The binder covers a surface of the CUB domain of human CUB and sushi domain-containing protein 3 where a largely hydrophobic strand is accompanied by a charged loop and a proline-rich stretch. The binder is a nanobody (VHH), numbered sequentially along its chain, as is the target.

Target sequence: CGGTMRGSSGIISSPSFPNEYHNNADCTWTIVAEPGDTISLIFTDFQMEEKYDYLEIEGSEPPTIWLSGMNIPPPIISNKNWLRLHFVTDSNHRYRGFSAPYQGS

Starting nanobody: QVQLVETGGGLVQPGGSLRLSCAASGFTISNDAFGWARQVPGKGLEWVSRISTAGTTLYQDSVKGRFTISRDNAKSTVYLQMNSLKPEDTAVYYCAKDFEYRPFRFSLWGQGTQVTVSS

Predicted complex (target, then binder):
Amino acid sequence: CGGTMRGSSGIISSPSFPNEYHNNADCTWTIVAEPGDTISLIFTDFQMEEKYDYLEIEGSEPPTIWLSGMNIPPPIISNKNWLRLHFVTDSNHRYRGFSAPYQGS
Amino acid sequence: QVQLVETGGGLVQPGGSLRLSCAASGFTISNDAFGWARQVPGKGLEWVSRISTAGTTLYQDSVKGRFTISRDNAKSTVYLQMNSLKPEDTAVYYCAKDFEYRPFRFSLWGQGTQVTVSS
Repeated sequence: CGGTMRGSSGIISSPSFPNEYHNNADCTWTIVAEPGDTISLIFTDFQMEEKYDYLEIEGSEPPTIWLSGMNIPPPIISNKNWLRLHFVTDSNHRYRGFSAPYQGS
Repeated sequence: QVQLVETGGGLVQPGGSLRLSCAASGFTISNDAFGWARQVPGKGLEWVSRISTAGTTLYQDSVKGRFTISRDNAKSTVYLQMNSLKPEDTAVYYCAKDFEYRPFRFSLWGQGTQVTVSS
């Protein structure tokens, strides 16, 4: 799971989405847009065990955002031409995870 | 079910004031830090202010001196007093639960309340 995404748009989802993610996941995605562009990331689903399972995002404001829990976060807009997403799960309780379309502009 | 609900948004003239409230239900807020973030449609999410369990506050530079975050643990409510409002303060304002020891770790968001500063 994970990888570098270089297209102008796409979708990042947790492993097995829309089925439950696995325990001890550790996935990293890097979205790279053209120099001077920013990236919007909009969540269409977001469900994970609060506190113990999380999605960490770099490349926006604040510089590092950590997301968890059972409700959809607001859209994330980068202030760089890249975003990095790091999805980590522990050994218990699995949920559907997340799905997040992204677009460079 | 745990949730945060923002109220107090609306239309106000430049230089005016509004007080936003963030009511928590389904949990006791005394062990959690809280923050306010805002978003203009089509723009990035922007943090505004944070308050720790001990009442220590943090503000974005553009709102320092104009906005005041506070909490009332007995009423399970977090507030944002916004004074000297400017058109650039127009946004949807979100309340969020933040972990006490590591800021900007959000696990619960409200639905948002619209603030419009316009003559």

In the starting design, CDR3 residues F104 and F106 pair their backbone with that of target W66, and F106 also with target S68. Binder K97 and S107 engage target E50, while framework residues Q39, L45, Y94 and W109 meet the region around target P73, P74 and P75.

All structures and binding changes here are computational predictions, not observations. Each design alters the current lead, initially the starting nanobody, and only a substitution that improves on it is kept.

## Design 1: F99L

Problem: Classify the predicted effect of F99L on affinity: enhancing, neutral, or detrimental?

Solution: Neutral. In CDR3, F99 rests against target K51 and W66, whereas leucine finds no lasting contact. Binder L108 gains a contact while F104 and F106 lose some, and on balance the ring seems dispensable.

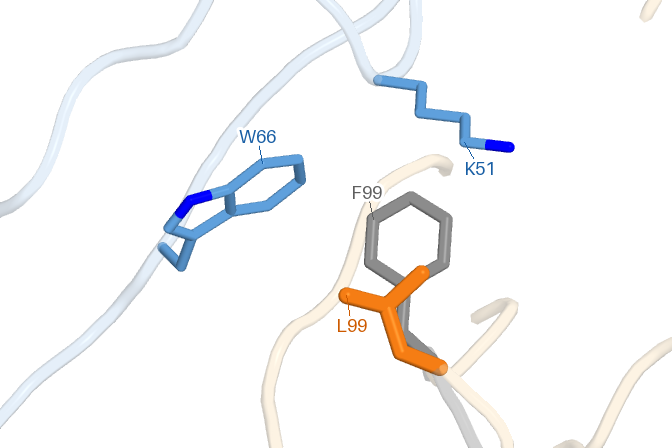
F99L near target K51 and W66, with the old side chain gray, the new one orange and target residues blue. Here and below, any dashes link polar atoms that lie close in one sampled model; the description keeps to bonds found in a majority of the models.

## Design 2: F106S

Problem: In what direction, if any, would F106S move predicted binding?

Solution: Downward. F106 lies against target I65, and the serine variant cannot be placed reliably. A small polar side chain probably leaves the hydrophobic strand poorly covered.

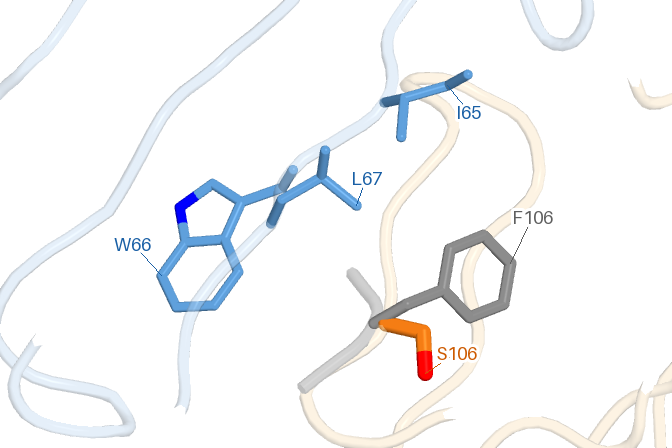
F106S, laid onto the earlier design's pose, with target I65, W66 and L67.

## Design 3: F104I

Problem: Rate F104I for predicted binding: helps, hurts, or neutral?

Solution: Hurts. F104 contacts target P62 and pairs with the backbone of target W66. With isoleucine the binding geometry becomes uncertain, suggesting that hydrophobicity alone cannot replace the flat ring.

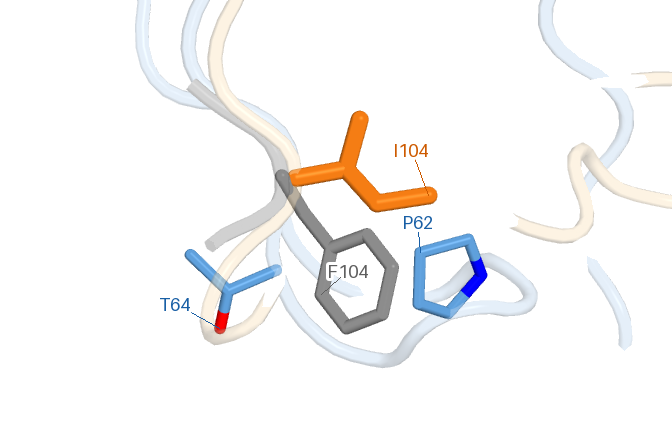
F104I beside target P62 and T64.

## Design 4: S107N

Problem: Is S107N expected to be enhancing, neutral, or detrimental for affinity?

Solution: Detrimental. S107 hydrogen-bonds to target E50 and fits against target S68. Asparagine yields no dependable complex, perhaps because it is too large for this spot.

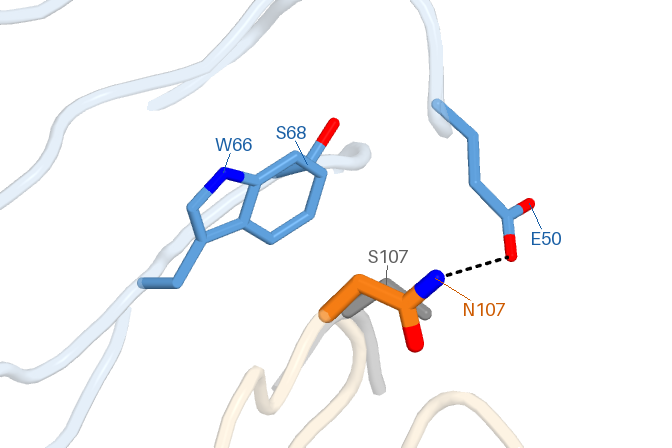
S107N with target E50, W66 and S68.

## Design 5: F106L

Problem: Which way, if any, would F106L shift modelled binding?

Solution: Neither; it stays about level. Leucine keeps the backbone bonds to target W66 and S68 and leans on target L67 instead of I65. Although contacts also shift elsewhere, an aliphatic side chain appears adequate here.

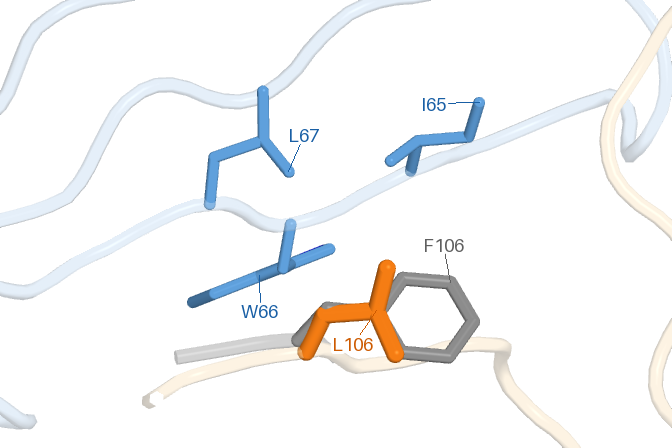
F106L alongside target I65, W66 and L67.

## Design 6: R105L

Problem: Rate the computed effect of R105L: helps, hurts, or neutral?

Solution: Helps greatly, and this design becomes the current lead. Arginine at this CDR3 position lies on target W66; leucine reaches both W66 and K51. Binder F99 adds packing against target E50, and F104 against target W66. Leucine plausibly covers the tryptophan without bringing a positive charge near the lysine.

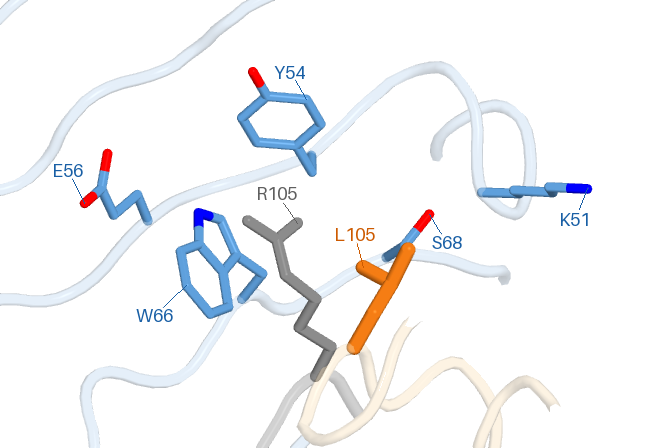
R105L among target K51, Y54, E56, W66 and S68.

## Design 7: L105W

Problem: Classify L105W by predicted affinity: enhancing, neutral, or detrimental?

Solution: Neutral, so L105 stays. Tryptophan retains the contacts with target K51 and W66 and adds Y54. Binder F99 and F104 lose their recently gained packing, while F104 and F106 find other contacts along the strand, so the changes may cancel.

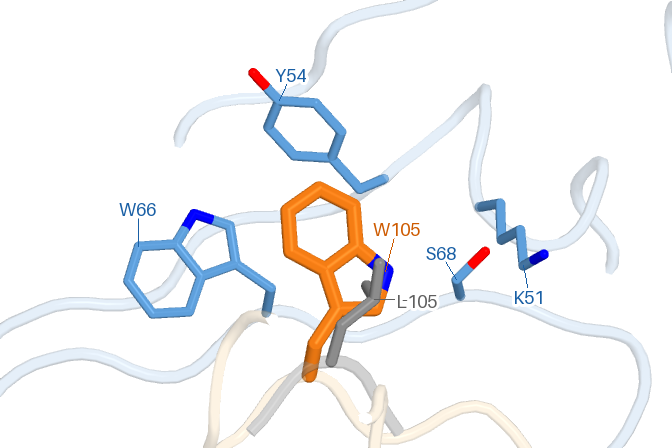
L105W with target K51, Y54, W66 and S68.

## Design 8: F99I

Problem: In what direction, if any, would F99I move computed binding?

Solution: No direction; it stays roughly put. Isoleucine gives up the ring's contacts with target E50 and K51, and binder L105 also slips off that lysine. Packing at position 99 again seems to contribute little.

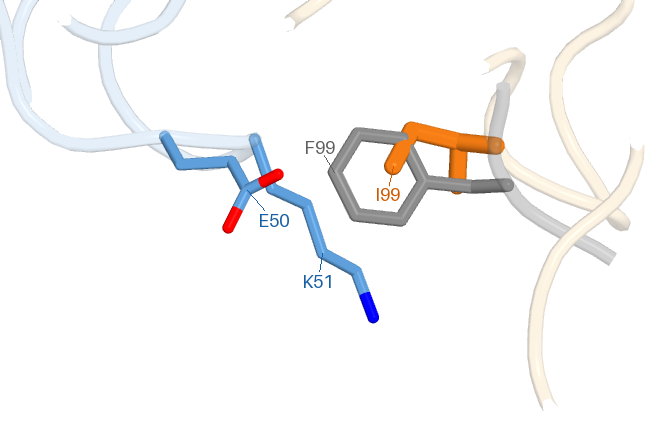
F99I near target E50 and K51.

## Design 9: F106H

Problem: Is F106H predicted to help, hurt, or be neutral?

Solution: It hurts badly. Phenylalanine covers target I65, but histidine leaves the complex without a trustworthy arrangement. Together with the serine and leucine results, this suggests that position 106 needs nonpolar character more than a ring.

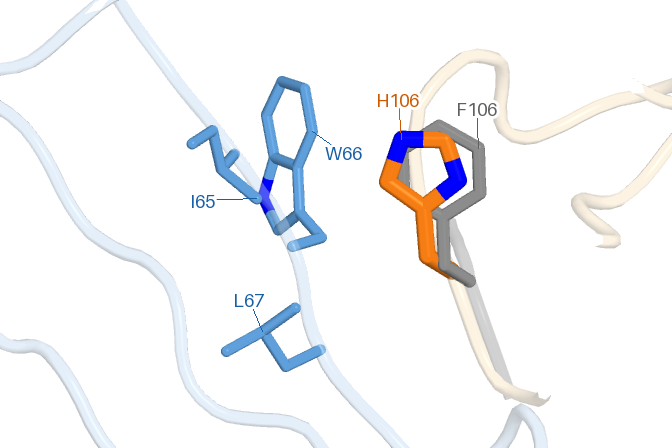
F106H beside target I65, W66 and L67.

## Design 10: S107N

Problem: With L105 in place, is the predicted effect of S107N enhancing, neutral, or detrimental?

Solution: Strongly detrimental. Serine still bonds to target E50, and the asparagine variant again has no well-defined placement. The change at position 105 apparently does nothing to accommodate a larger residue here.

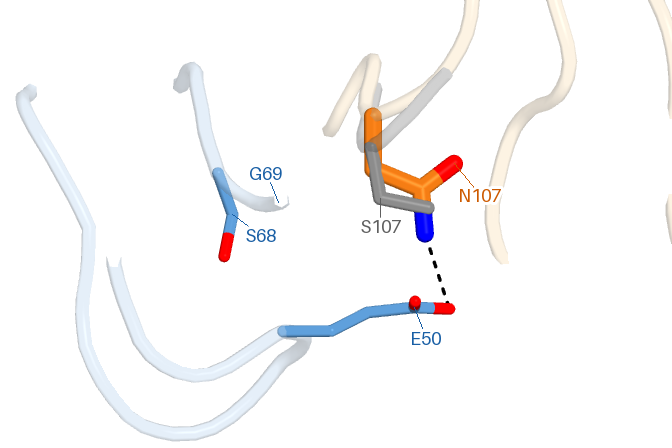
S107N with target E50, S68 and G69.

## Design 11: L108Q

Problem: Where, if anywhere, would L108Q take predicted binding?

Solution: Sharply downward. L108 in CDR3 only grazes target N71. Glutamine hydrogen-bonds to it, while binder L105 loses contact with target K51. These changes do not readily explain so large a drop, but they show that an added hydrogen bond guarantees no gain.

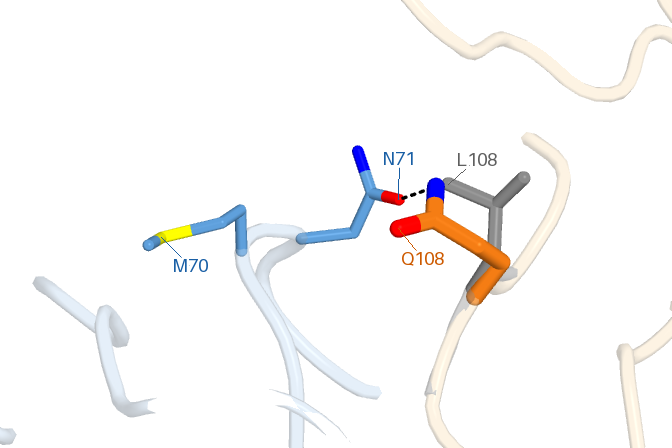
L108Q near target M70 and N71.

## Design 12: F104T

Problem: Rate F104T for modelled binding: helps, hurts, or neutral?

Solution: Hurts severely. In the current lead F104 sits against target P63 and W66; with threonine, no convincing bound structure emerges. Like isoleucine, threonine is β-branched and smaller than phenylalanine, and probably cannot span the same surface.

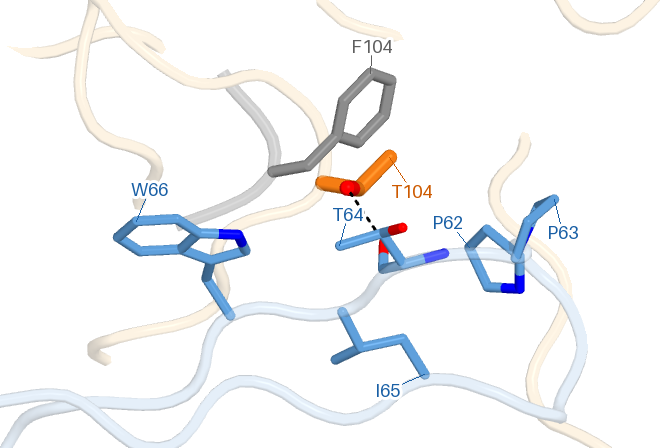
F104T along target P62, P63, T64, I65 and W66.

## Design 13: F99R

Problem: Classify the expected effect of F99R on affinity: enhancing, neutral, or detrimental?

Solution: Highly detrimental. F99 touches target E50 and K51, and the arginine variant cannot be positioned with confidence. Since leucine and isoleucine are tolerated, repulsion from target K51 is a likelier cause than loss of the ring.

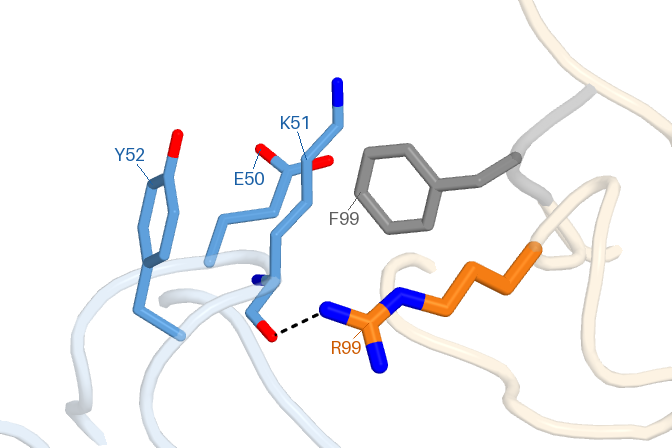
F99R beside target E50, K51 and Y52.

## Design 14: L108N

Problem: In what direction, if any, would L108N move modelled binding?

Solution: Far downward. Leucine skims target N71; asparagine brushes target E50, S68 and G69 too, without settling on any. Binder F99 and F104 both lose packing. With both amides faring poorly, leucine may be supporting the shape of CDR3.

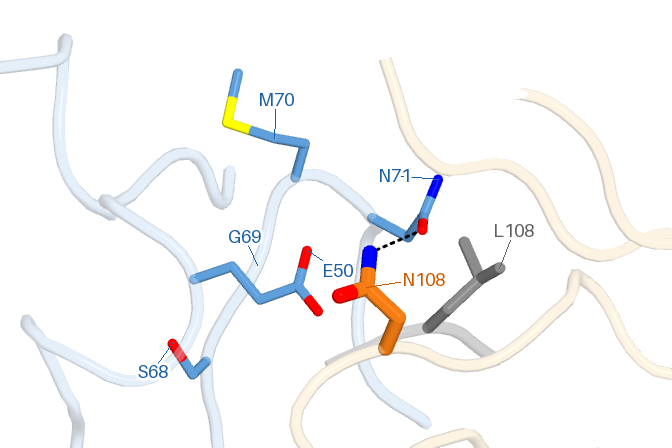
L108N among target E50, S68, G69, M70 and N71.

## Design 15: R102L

Problem: Rate the predicted effect of R102L: helps, hurts, or neutral?

Solution: Hurts. R102 in CDR3 makes only glancing contact with target K51, and leucine has no persistent partner. So small a difference leaves the result unexplained.

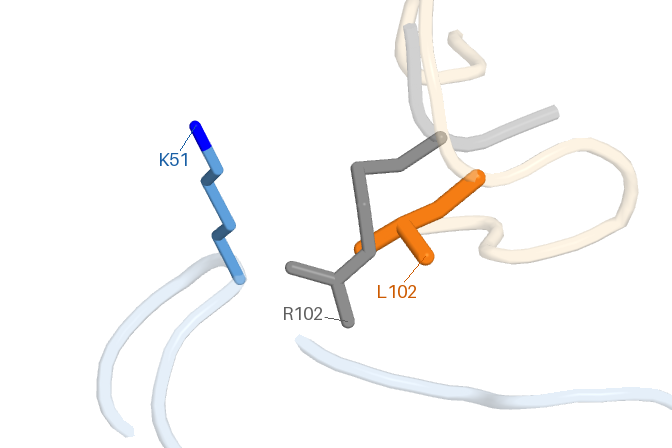
R102L near target K51.

## Design 16: F99D

Problem: Is the computed effect of F99D on affinity enhancing, neutral, or detrimental?

Solution: Strongly enhancing, making R105L+F99D the current lead. Aspartate trades the ring's packing against target E50 and K51 for a salt bridge with K51. Charge appears to govern this position: hydrophobic replacements change little, a positive one is penalized, and a negative one complements the lysine.

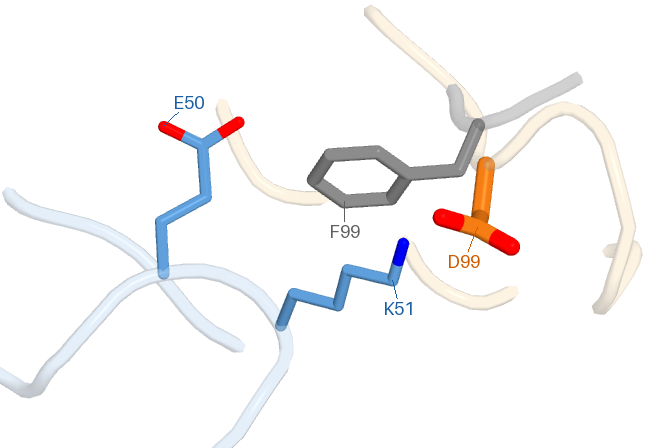
F99D with target E50 and K51.

## Design 17: F106I

Problem: Which way, if any, would F106I shift predicted binding?

Solution: Upward, and F106I joins the current lead. Isoleucine preserves the contact with target I65 and the backbone bonds to target W66 and S68, and binder W109 now reaches I65 as well. A nonpolar, β-branched residue suits strand pairing, and its smaller size may make room for W109.

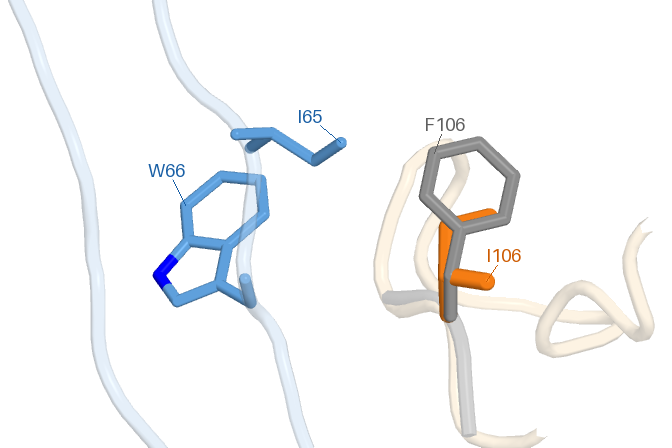
F106I beside target I65 and W66.

## Design 18: L105G

Problem: Is L105G expected to help binding, hurt it, or be neutral?

Solution: It hurts. Leucine covers target K51 and W66, while glycine scarcely reaches W66. Given that tryptophan matches leucine and arginine trails it, the position seems to need nonpolar bulk as well as the absence of positive charge.

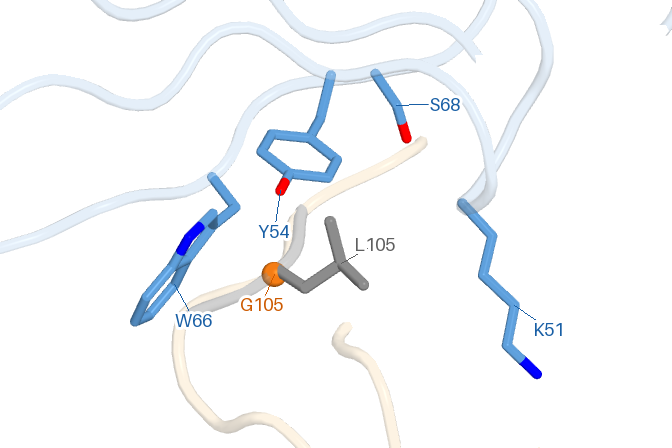
L105G with target K51, Y54, W66 and S68.

## Design 19: R102L

Problem: With D99 and I106 present, classify the predicted effect of R102L: enhancing, neutral, or detrimental?

Solution: Neutral, so R102 stays. Arginine now rests on target W66, and leucine does the same, presumably because either offers a hydrocarbon surface. The contrast with Design 15 suggests that this substitution's effect depends on the surrounding residues.

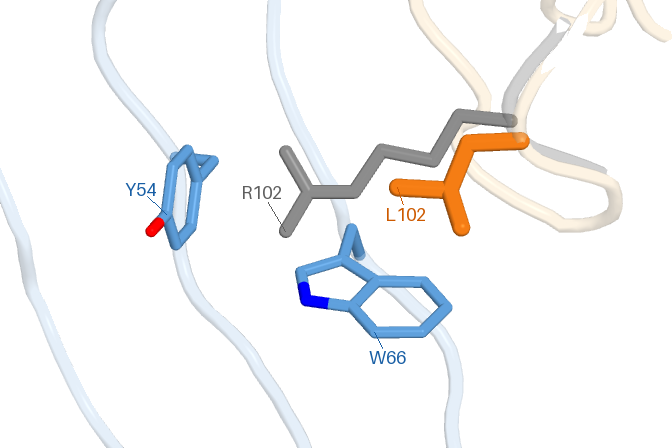
R102L near target Y54 and W66.

## What the target favors

The best design is F99D+R105L+F106I, with a confidently modelled interface and far better predicted binding than the starting nanobody.

Final sequence: QVQLVETGGGLVQPGGSLRLSCAASGFTISNDAFGWARQVPGKGLEWVSRISTAGTTLYQDSVKGRFTISRDNAKSTVYLQMNSLKPEDTAVYYCAKDDEYRPFLISLWGQGTQVTVSS

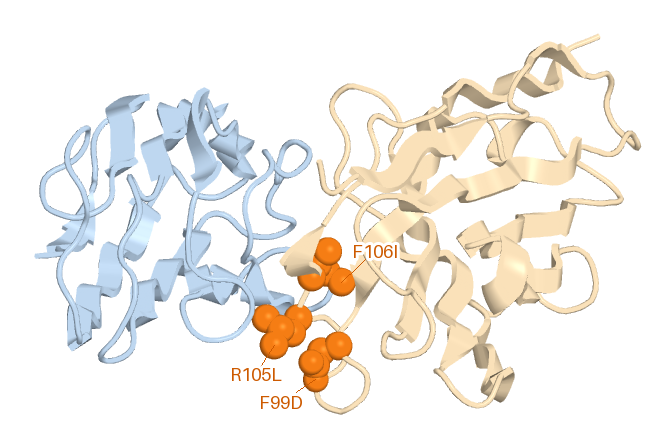
The whole final complex, with the target pale blue, the binder pale orange and the side chains changed by F99D+R105L+F106I as orange spheres.

The predictions favor a CDR3 that pairs its backbone with target W66 and S68 through positions 104 and 106 and covers that strand with nonpolar side chains. Phenylalanine is preferred at 104, leucine or tryptophan at 105, and isoleucine at 106, where phenylalanine and leucine are serviceable.

At the charged loop, they favor opposite charges: binder D99 against target K51, and binder K97 against target E50, with a small serine at 107 adding a hydrogen bond. Framework Q39, L45, Y94 and W109 hold the proline-rich stretch, although they, like K97, are never varied. Leucine at 108 is worth keeping despite its slight contact, and arginine is the safer choice at 102.

The predictions argue against arginine at 99 or 105, near target K51, and against smaller β-branched residues at 104, glycine at 105, polar residues at 106 or 108, and asparagine at 107.